Substitutions in a minibinder against a bacterial LEA-2 domain

The surface we are covering is a long, mostly hydrophobic patch made of an exposed strand edge, the loop after it and neighboring helices. It belongs to a late embryogenesis abundant protein of the LEA-2 subgroup from Bacteroidota, possibly a single domain of it.

Target sequence: MKNPEFRGIESISMEDVKLGTNTIRLNLKYYNPNSFKGQLKWAEGDAWVDSSFLGHFTVDTALKVPPRQEFIVPVKLNVSMQNMLMVAAPLLSEKKTAIWLRVSGQARAGRSGVYKTVPLKYAGKQSLEELVKE

Starting minibinder, 79 residues: DKEEKKKELEEKLYEAFAFAFEFLAVSGGVKVSLRGSSGERFELKYKSNLSKKEKIKIKREAFAGFLEELAEIKEELEE

Co-folded model of the target and the binder:
């Protein structure tokens, strides 16, 4: 069983901007390399930039994962002004050339009606060098 | 005073999100949309044929704008 492959962000939207918690809706595009279909019931977790909490995400919509094709995962990410300030603060005080995006959570997934809860883990380095160079 | 400050901060936060969304949109194929609490609306999708140089310029400007808006919010809150 092969993991889905991330193919990019299809869309990002936000209906209301307020000082409290804001919900960003992301439609993430993945590819199922398996010859069999699967199902995702739900997912949840936290996202971090370096040591700062960015927000909590959920996938509350059950979706079918068709075989050998792309599919969309609708994600809700909750972010507050305070979250953004904490993420940005080191960037404002330093000329950082990279950041780390980390994700930790869980998903309820399965096939043929058999489901289990699996961990979600991701860590990736994003270079900022081209953004700060003149 | 209190209501005016809240509105000002919400406007700056809206602009920060707009810059962040513009940064992501320039990656090609990403459609972004944003609506403020007062009805402001922002929709953007860049063409997939932007040159690497054009993408970098847009990303730099969006990154700078994002940080500028957040710096202004930080200043306001520390007052």
């Amino acid at each position: 069983m092969k993991n889905p492959e991330f193919r990019g962000i299809e869309s990002i939207s936000m209906e209301d901007v307020k000082l409290g918690t804001n919900t960003i809706r992301l439609n993430l595009k993945y590819y199922n390399p398996n010859s069999f279909k699967g199902q995702l019931k739900w997912a949840e977790g936290d996202a971090w930039v370096d040591s700062s909490f960015l927000g909590h995400f959920t996938v509350d919509t059950a979706l079918k994962v068709p075989p050998r094709q792309e599919f969309i995962v609708p994600v809700k990410l909750n972010v507050s002004m305070q979250n953004m300030l904490m993420v940005a603060a080191p960037l404002l005080s330093e000329k950082k050339t990279a950041i780390w995006l980390r994700v930790s959570g869980q998903a309820r997934a399965g096939r043929s009606g058999v489901y289990k809860t699996v961990p979600l883990k991701y860590a990736g380095k994003q270079s900022l060098e081209e953004l700060v160079k003149e | 005073d209190k209501e005016e400050k809240k509105k000002e901060l919400e406007e700056k936060l809206y602009e920060a999100f707009a810059f962040a969304f513009e940064f992501l949109a320039v990656s090609g194929g990403v459609k972004v949309s944003l609506r403020g609490s007062s009805g402001e609306r922002f929709e953007l999708k860049y063409k997939s044929n932007l040159s690497k140089k054009e993408k970098i310029k847009i990303k730099r400007e969006a990154f700078a704008g994002f940080l500028e808006e957040l710096a202004e919010i930080k200043e306001e809150l520390e007052e």

The binder's first helix lies along target Ile12 to Leu19, its first strand pairs with the target's strand edge, and its second helix covers target Met81 to Leu92 and Leu131. Everything I say about binding comes from evaluating predicted structures, so neither structures nor outcomes are measured. Each round makes substitutions in the best binder so far, the incumbent.

We begin in the first helix with Tyr14 to Glu and Phe17 to Leu, which are predicted to weaken binding sharply. Glu14 still meets target Val17, but brings a charge to a nonpolar partner. Leu17 gains target Met81 while losing Asn22 and Ile24, perhaps lacking the ring's reach.

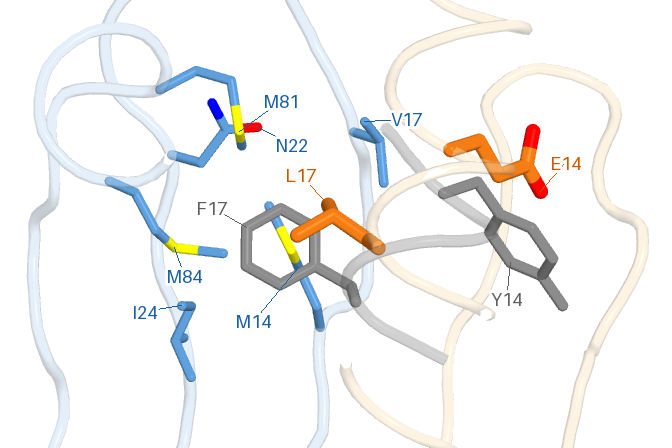
Phe17 to Leu and Tyr14 to Glu near target Met14, Val17 and Met84, with old side chains gray, new ones orange and target residues blue. Here and below, any dashes link polar atoms that lie close in one sampled model; the text follows the consensus of the predictions, so the two can differ.

Round two combines Glu10 to Gln, Phe23 to Thr and Phe63 to Tyr across both helices, and is computed to be unfavorable. Gln10 keeps target Lys18 and Leu19. Positions 23 and 63 both leave target Leu131 for Leu92, which suggests that the phenylalanines help seat the binder over Leu131.

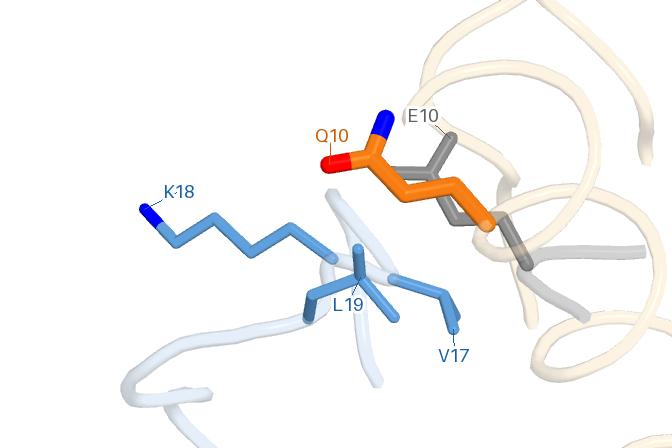
Glu10 to Gln beside target Val17, Lys18 and Leu19.

Leu24 to Ile, Gly29 to Met and Ile56 to Glu come next, and are computed to be strongly unfavorable. The complex cannot be modelled reliably. In the incumbent, helical Leu24 touches target Ile12, Gly29 sits in a loop, and helical Ile56 meets target Glu130, which a glutamate might repel.

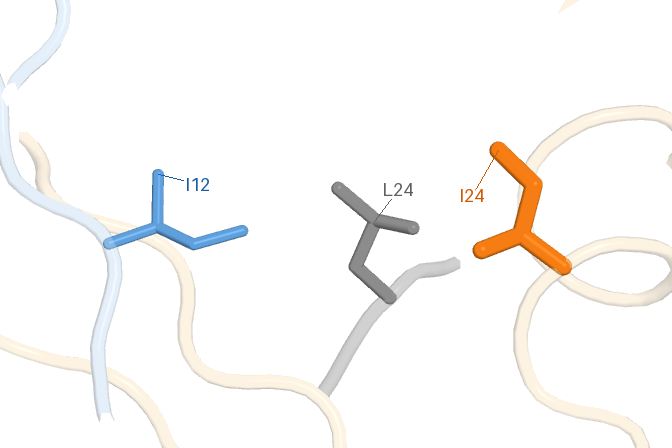
Leu24 to Ile by target Ile12, with the variant overlaid on the earlier pose.

With Leu9 to Phe and Ser33 to Glu, binding is predicted to weaken greatly. Leu9, in the first helix, normally meets target Leu19, while strand residue Ser33 makes backbone hydrogen bonds to target Ile12 and Met14. The variant's placement is too uncertain to show what becomes of either.

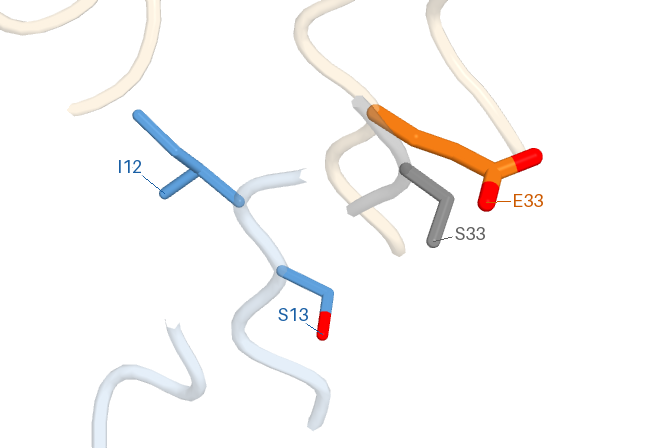
Ser33 to Glu beside target Ile12 and Ser13.

Round five brings Glu10 to Ala, Phe17 to Leu and Ile73 to Met, and is computed to be highly unfavorable, again without a dependable pose. The first two shrink side chains facing the target's loop and strand; the third alters the second helix's contact with target Met81 and Leu85. Leu17 recurs, though never alone.

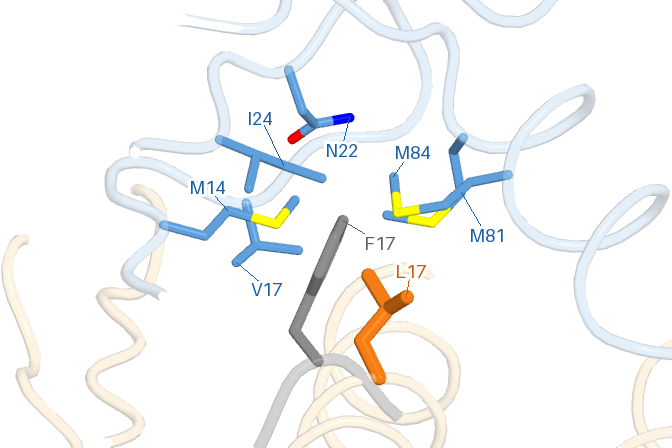
Phe17 to Leu among target Met14, Val17, Ile24 and Met84.

Now Tyr14 to Phe, Phe17 to Tyr and Leu70 to Met are predicted to strengthen binding. Phe14 keeps target Val17. Tyr17 holds target Met14, Val17 and Met84, giving up Asn22 and Ile24. In the second helix, flexible Met70 retains target Met84, Leu85 and Ala88. Binder Ser37 gains a hydrogen bond to target Val17's backbone, and Phe63 reaches target Leu128, so the fit may be subtly adjusted. This becomes the incumbent.

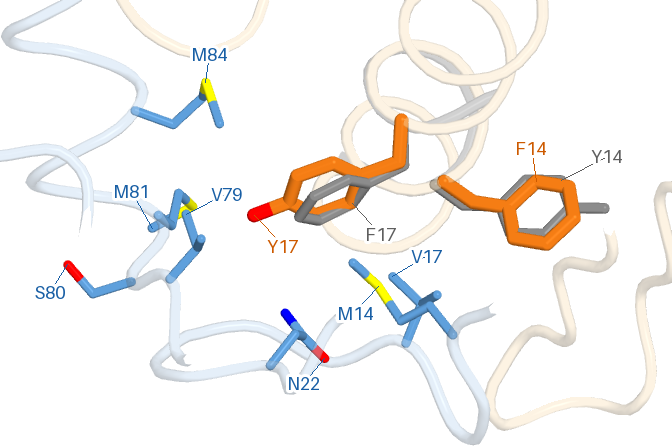
Phe17 to Tyr and Tyr14 to Phe near target Met14, Val17, Met81 and Met84.

Leu9 to Tyr with Phe23 to Arg, both in the first helix, is computed to be very unfavorable. Tyr9 still meets target Leu19, but Arg23 finds no lasting partner where the ring touched target Leu131. A charge probably suits that leucine poorly, and Ser37's new hydrogen bond also disappears.

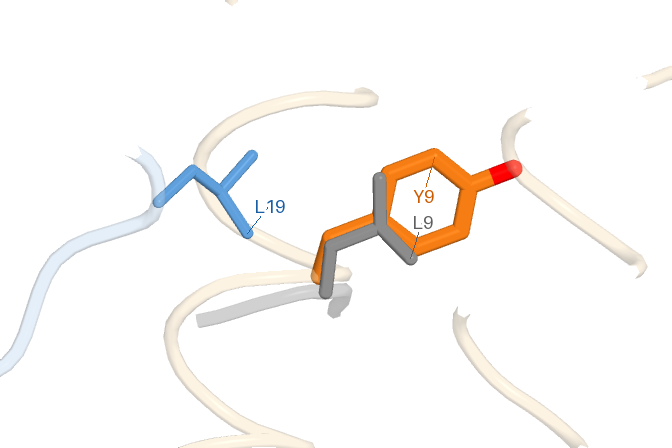
Leu9 to Tyr beside target Leu19.

In round eight, Ser37 to Trp, Ile56 to Arg and Lys59 to Trp are predicted to weaken binding. Trp59, in the second helix, gains contact with target Gln126 and Leu131, but Arg56 only grazes target Glu130. Loop residue 37 loses its hydrogen bonds to target Val17, and the added bulk apparently does not compensate.

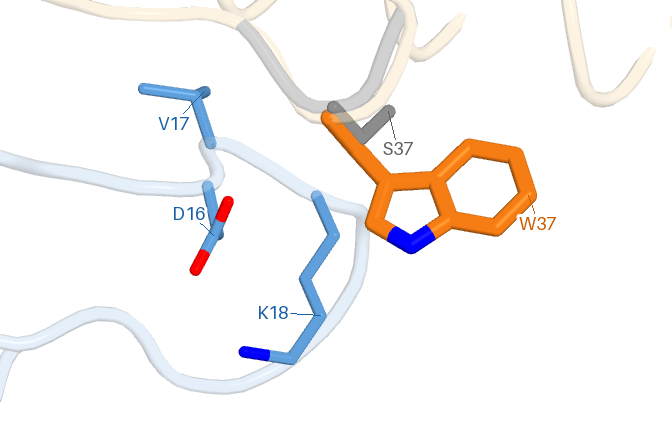
Ser37 to Trp near target Asp16, Val17 and Lys18.

Back in the first helix, Leu13 to Val and Phe21 to Tyr are predicted to weaken binding substantially. The shorter Val13 keeps target Met81 but loses Val17 and Leu19. Tyr21 loses target Ile24, possibly because its hydroxyl fits this nonpolar spot badly.

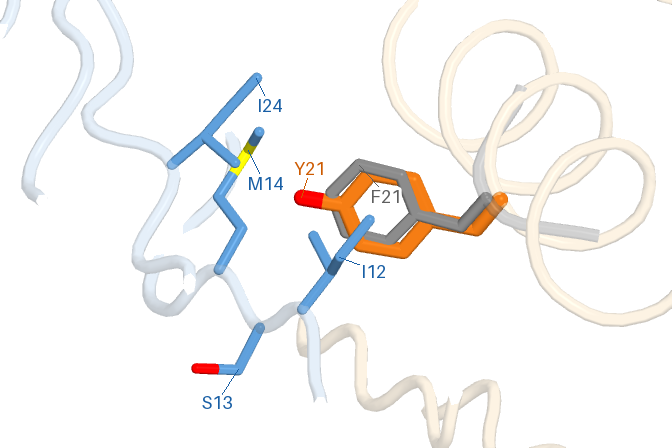
Phe21 to Tyr against target Ile12, Ser13, Met14 and Ile24.

Round ten, Ala20 to Leu and Gly28 to Gln, is computed to be favorable. Neither first-helix position had a consistent partner; now Leu20 brushes target Met84 and Gln28 brushes target Ile9. Binder Lys59 gains a salt bridge to target Glu130, although Lys31 loses a backbone bond to target Glu10. Such light contacts explain little, and a steadier helix may contribute. We carry both substitutions forward.

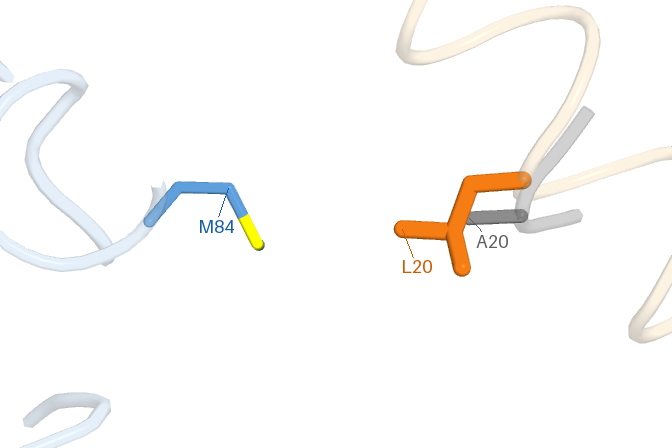
Ala20 to Leu near target Met84.

Val32 to Gly and Leu77 to Phe are predicted to weaken binding. Phe77, ending the second helix, makes firmer contact with target Met81, but binder Tyr17 and Leu34 lose target Val17. Position 32 only skims target Ile12 either way, so glycine may instead loosen the binder's strand.

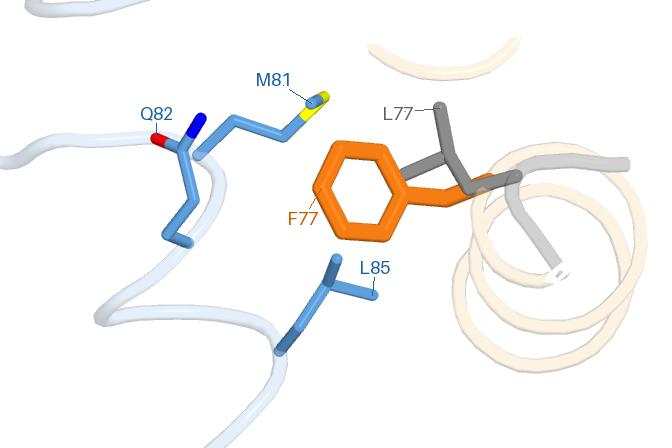
Leu77 to Phe near target Met81, Gln82 and Leu85.

Ser37 to His together with Phe66 to Met is computed to be markedly unfavorable. His37 keeps the backbone pairing with target Val17, trades the other hydrogen bond for one to target Asp16, and touches target Lys18. Met66, in the second helix, loses target Met84 and Ala88, which seems the likelier cost.

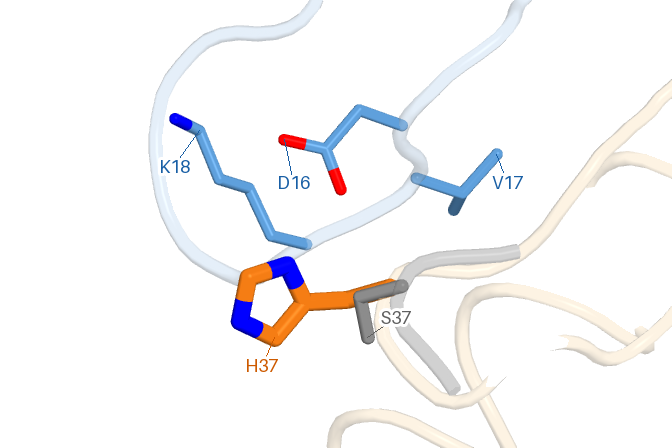
Ser37 to His beside target Asp16, Val17 and Lys18.

For Phe21 to Ile, Leu24 to Ile and Lys74 to Arg, binding is predicted to weaken. Ile21 keeps target Ile12 and Met14 but loses Ser13 and Ile24, as a smaller side chain might. The binder's Ile24 still meets target Ile12, and Arg74, in the second helix, remains peripheral.

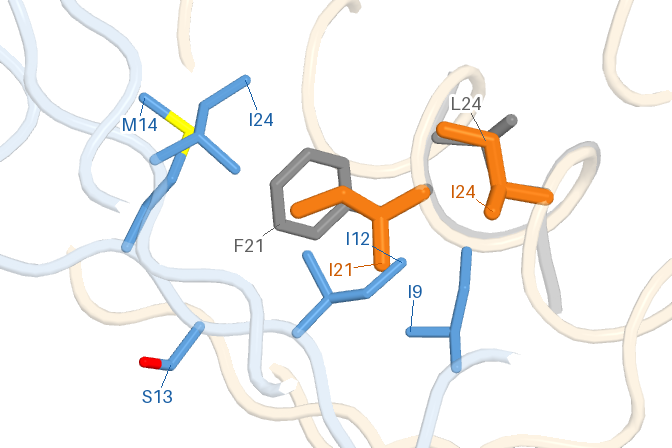
Phe21 to Ile and Leu24 to Ile against target Ile9, Ile12, Met14 and Ile24.

Round fourteen changes the second helix with Arg60 to Phe and Phe66 to Leu, and is computed to be strongly unfavorable. Arg60 had bonded to target Glu130's backbone and touched target Leu131, Lys133 and Glu134. Phe60 cannot donate that bond and meets target Leu92 instead. Leu66 loses target Met84 and Ala88, the binder shifts, and Lys59's salt bridge goes.

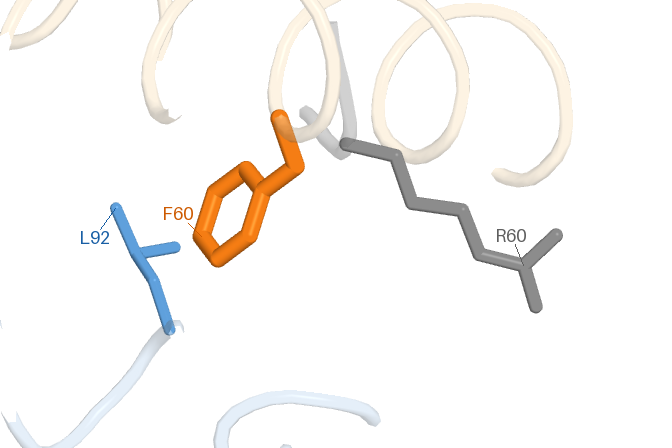
Arg60 to Phe by target Leu92, with the old binder overlaid on the new pose.

Tyr17 to Phe and Met70 to Leu restore two starting residues and are predicted to weaken binding. Phe17 has the same partners as the tyrosine, but Leu70 and binder Phe66 both lose target Ala88. So at least one of Tyr17 and Met70 appears to matter, though we cannot say which.

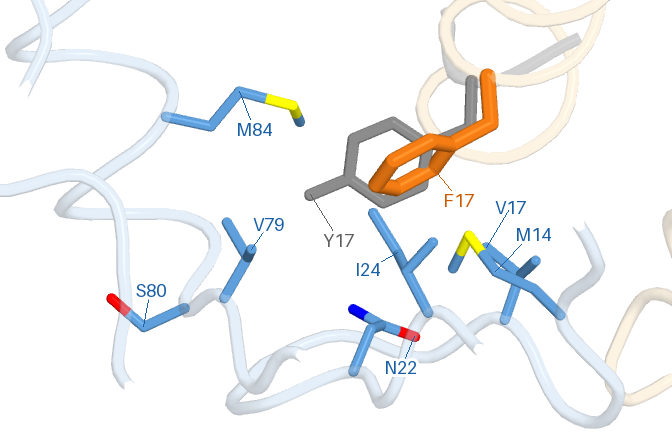
Tyr17 to Phe among target Met14, Val17 and Met84.

Phe63 to Lys with Met70 to Gln is computed to be unfavorable. Lys63 exchanges target Leu91 and Leu131 for Leu92, while Gln70 keeps target Leu85 but swaps Met84 and Ala88 for Ala89. Polar groups probably match these hydrophobic helices poorly.

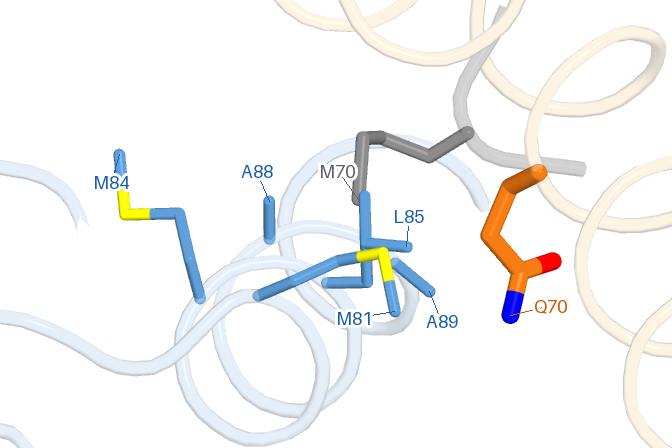
Met70 to Gln near target Met84, Leu85, Ala88 and Ala89.

Lys59 to Leu and Leu67 to Lys, in the second helix, are computed to be about neutral. Leu59 gives up the salt bridge to target Glu130. Lys67 loses target Ala88 but keeps Leu91 and Leu92, presumably through its hydrocarbon stem. The incumbent stays.

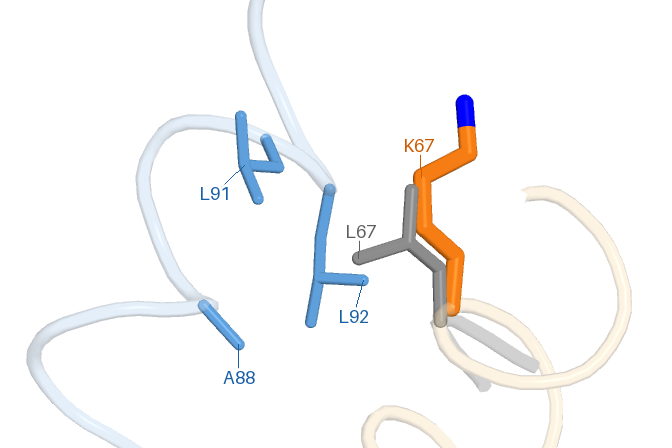
Leu67 to Lys near target Ala88, Leu91 and Leu92.

The best design overall is the one from round ten, carrying Phe14, Tyr17, Leu20, Gln28 and Met70. It is predicted to bind more strongly than the start, with a confidently modelled interface.

Its sequence: DKEEKKKELEEKLFEAYAFLFEFLAVSQGVKVSLRGSSGERFELKYKSNLSKKEKIKIKREAFAGFLEEMAEIKEELEE

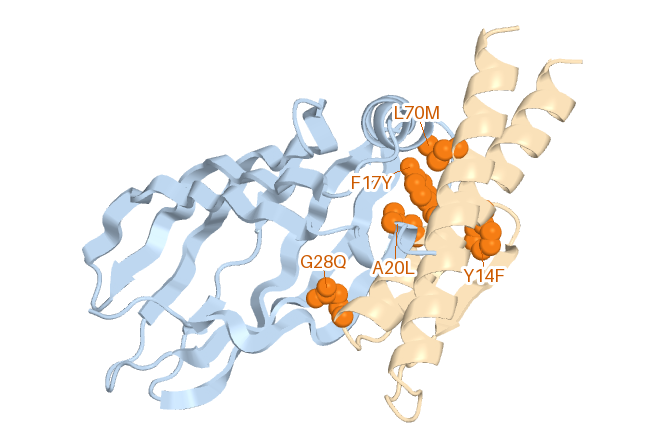
The whole final complex, with the target pale blue, the binder pale orange and side chains that differ from the start as orange spheres.

So what does this target want? Since substitutions always come in groups, each preference is an inference. The predictions favor a broad hydrophobic face: binder Leu13, Phe14, Tyr17 and Phe21 over target Ile12, Met14, Val17 and their neighbors; Phe66 and Met70 over target Met84 and Ala88; and Phe23 and Phe63 on target Leu131.

They also favor polar anchors along its edges: an intact strand at binder positions 31 to 35 for backbone pairing, a small hydrogen-bonding Ser37 by target Val17, and Arg60 at the backbone of target Glu130. Positions 59 and 67 look more tolerant, at least when changed together. The predictions argue against shrinking the central hydrophobic side chains, putting polar or charged groups at 23, 63 or 70, and introducing glycine into the strand.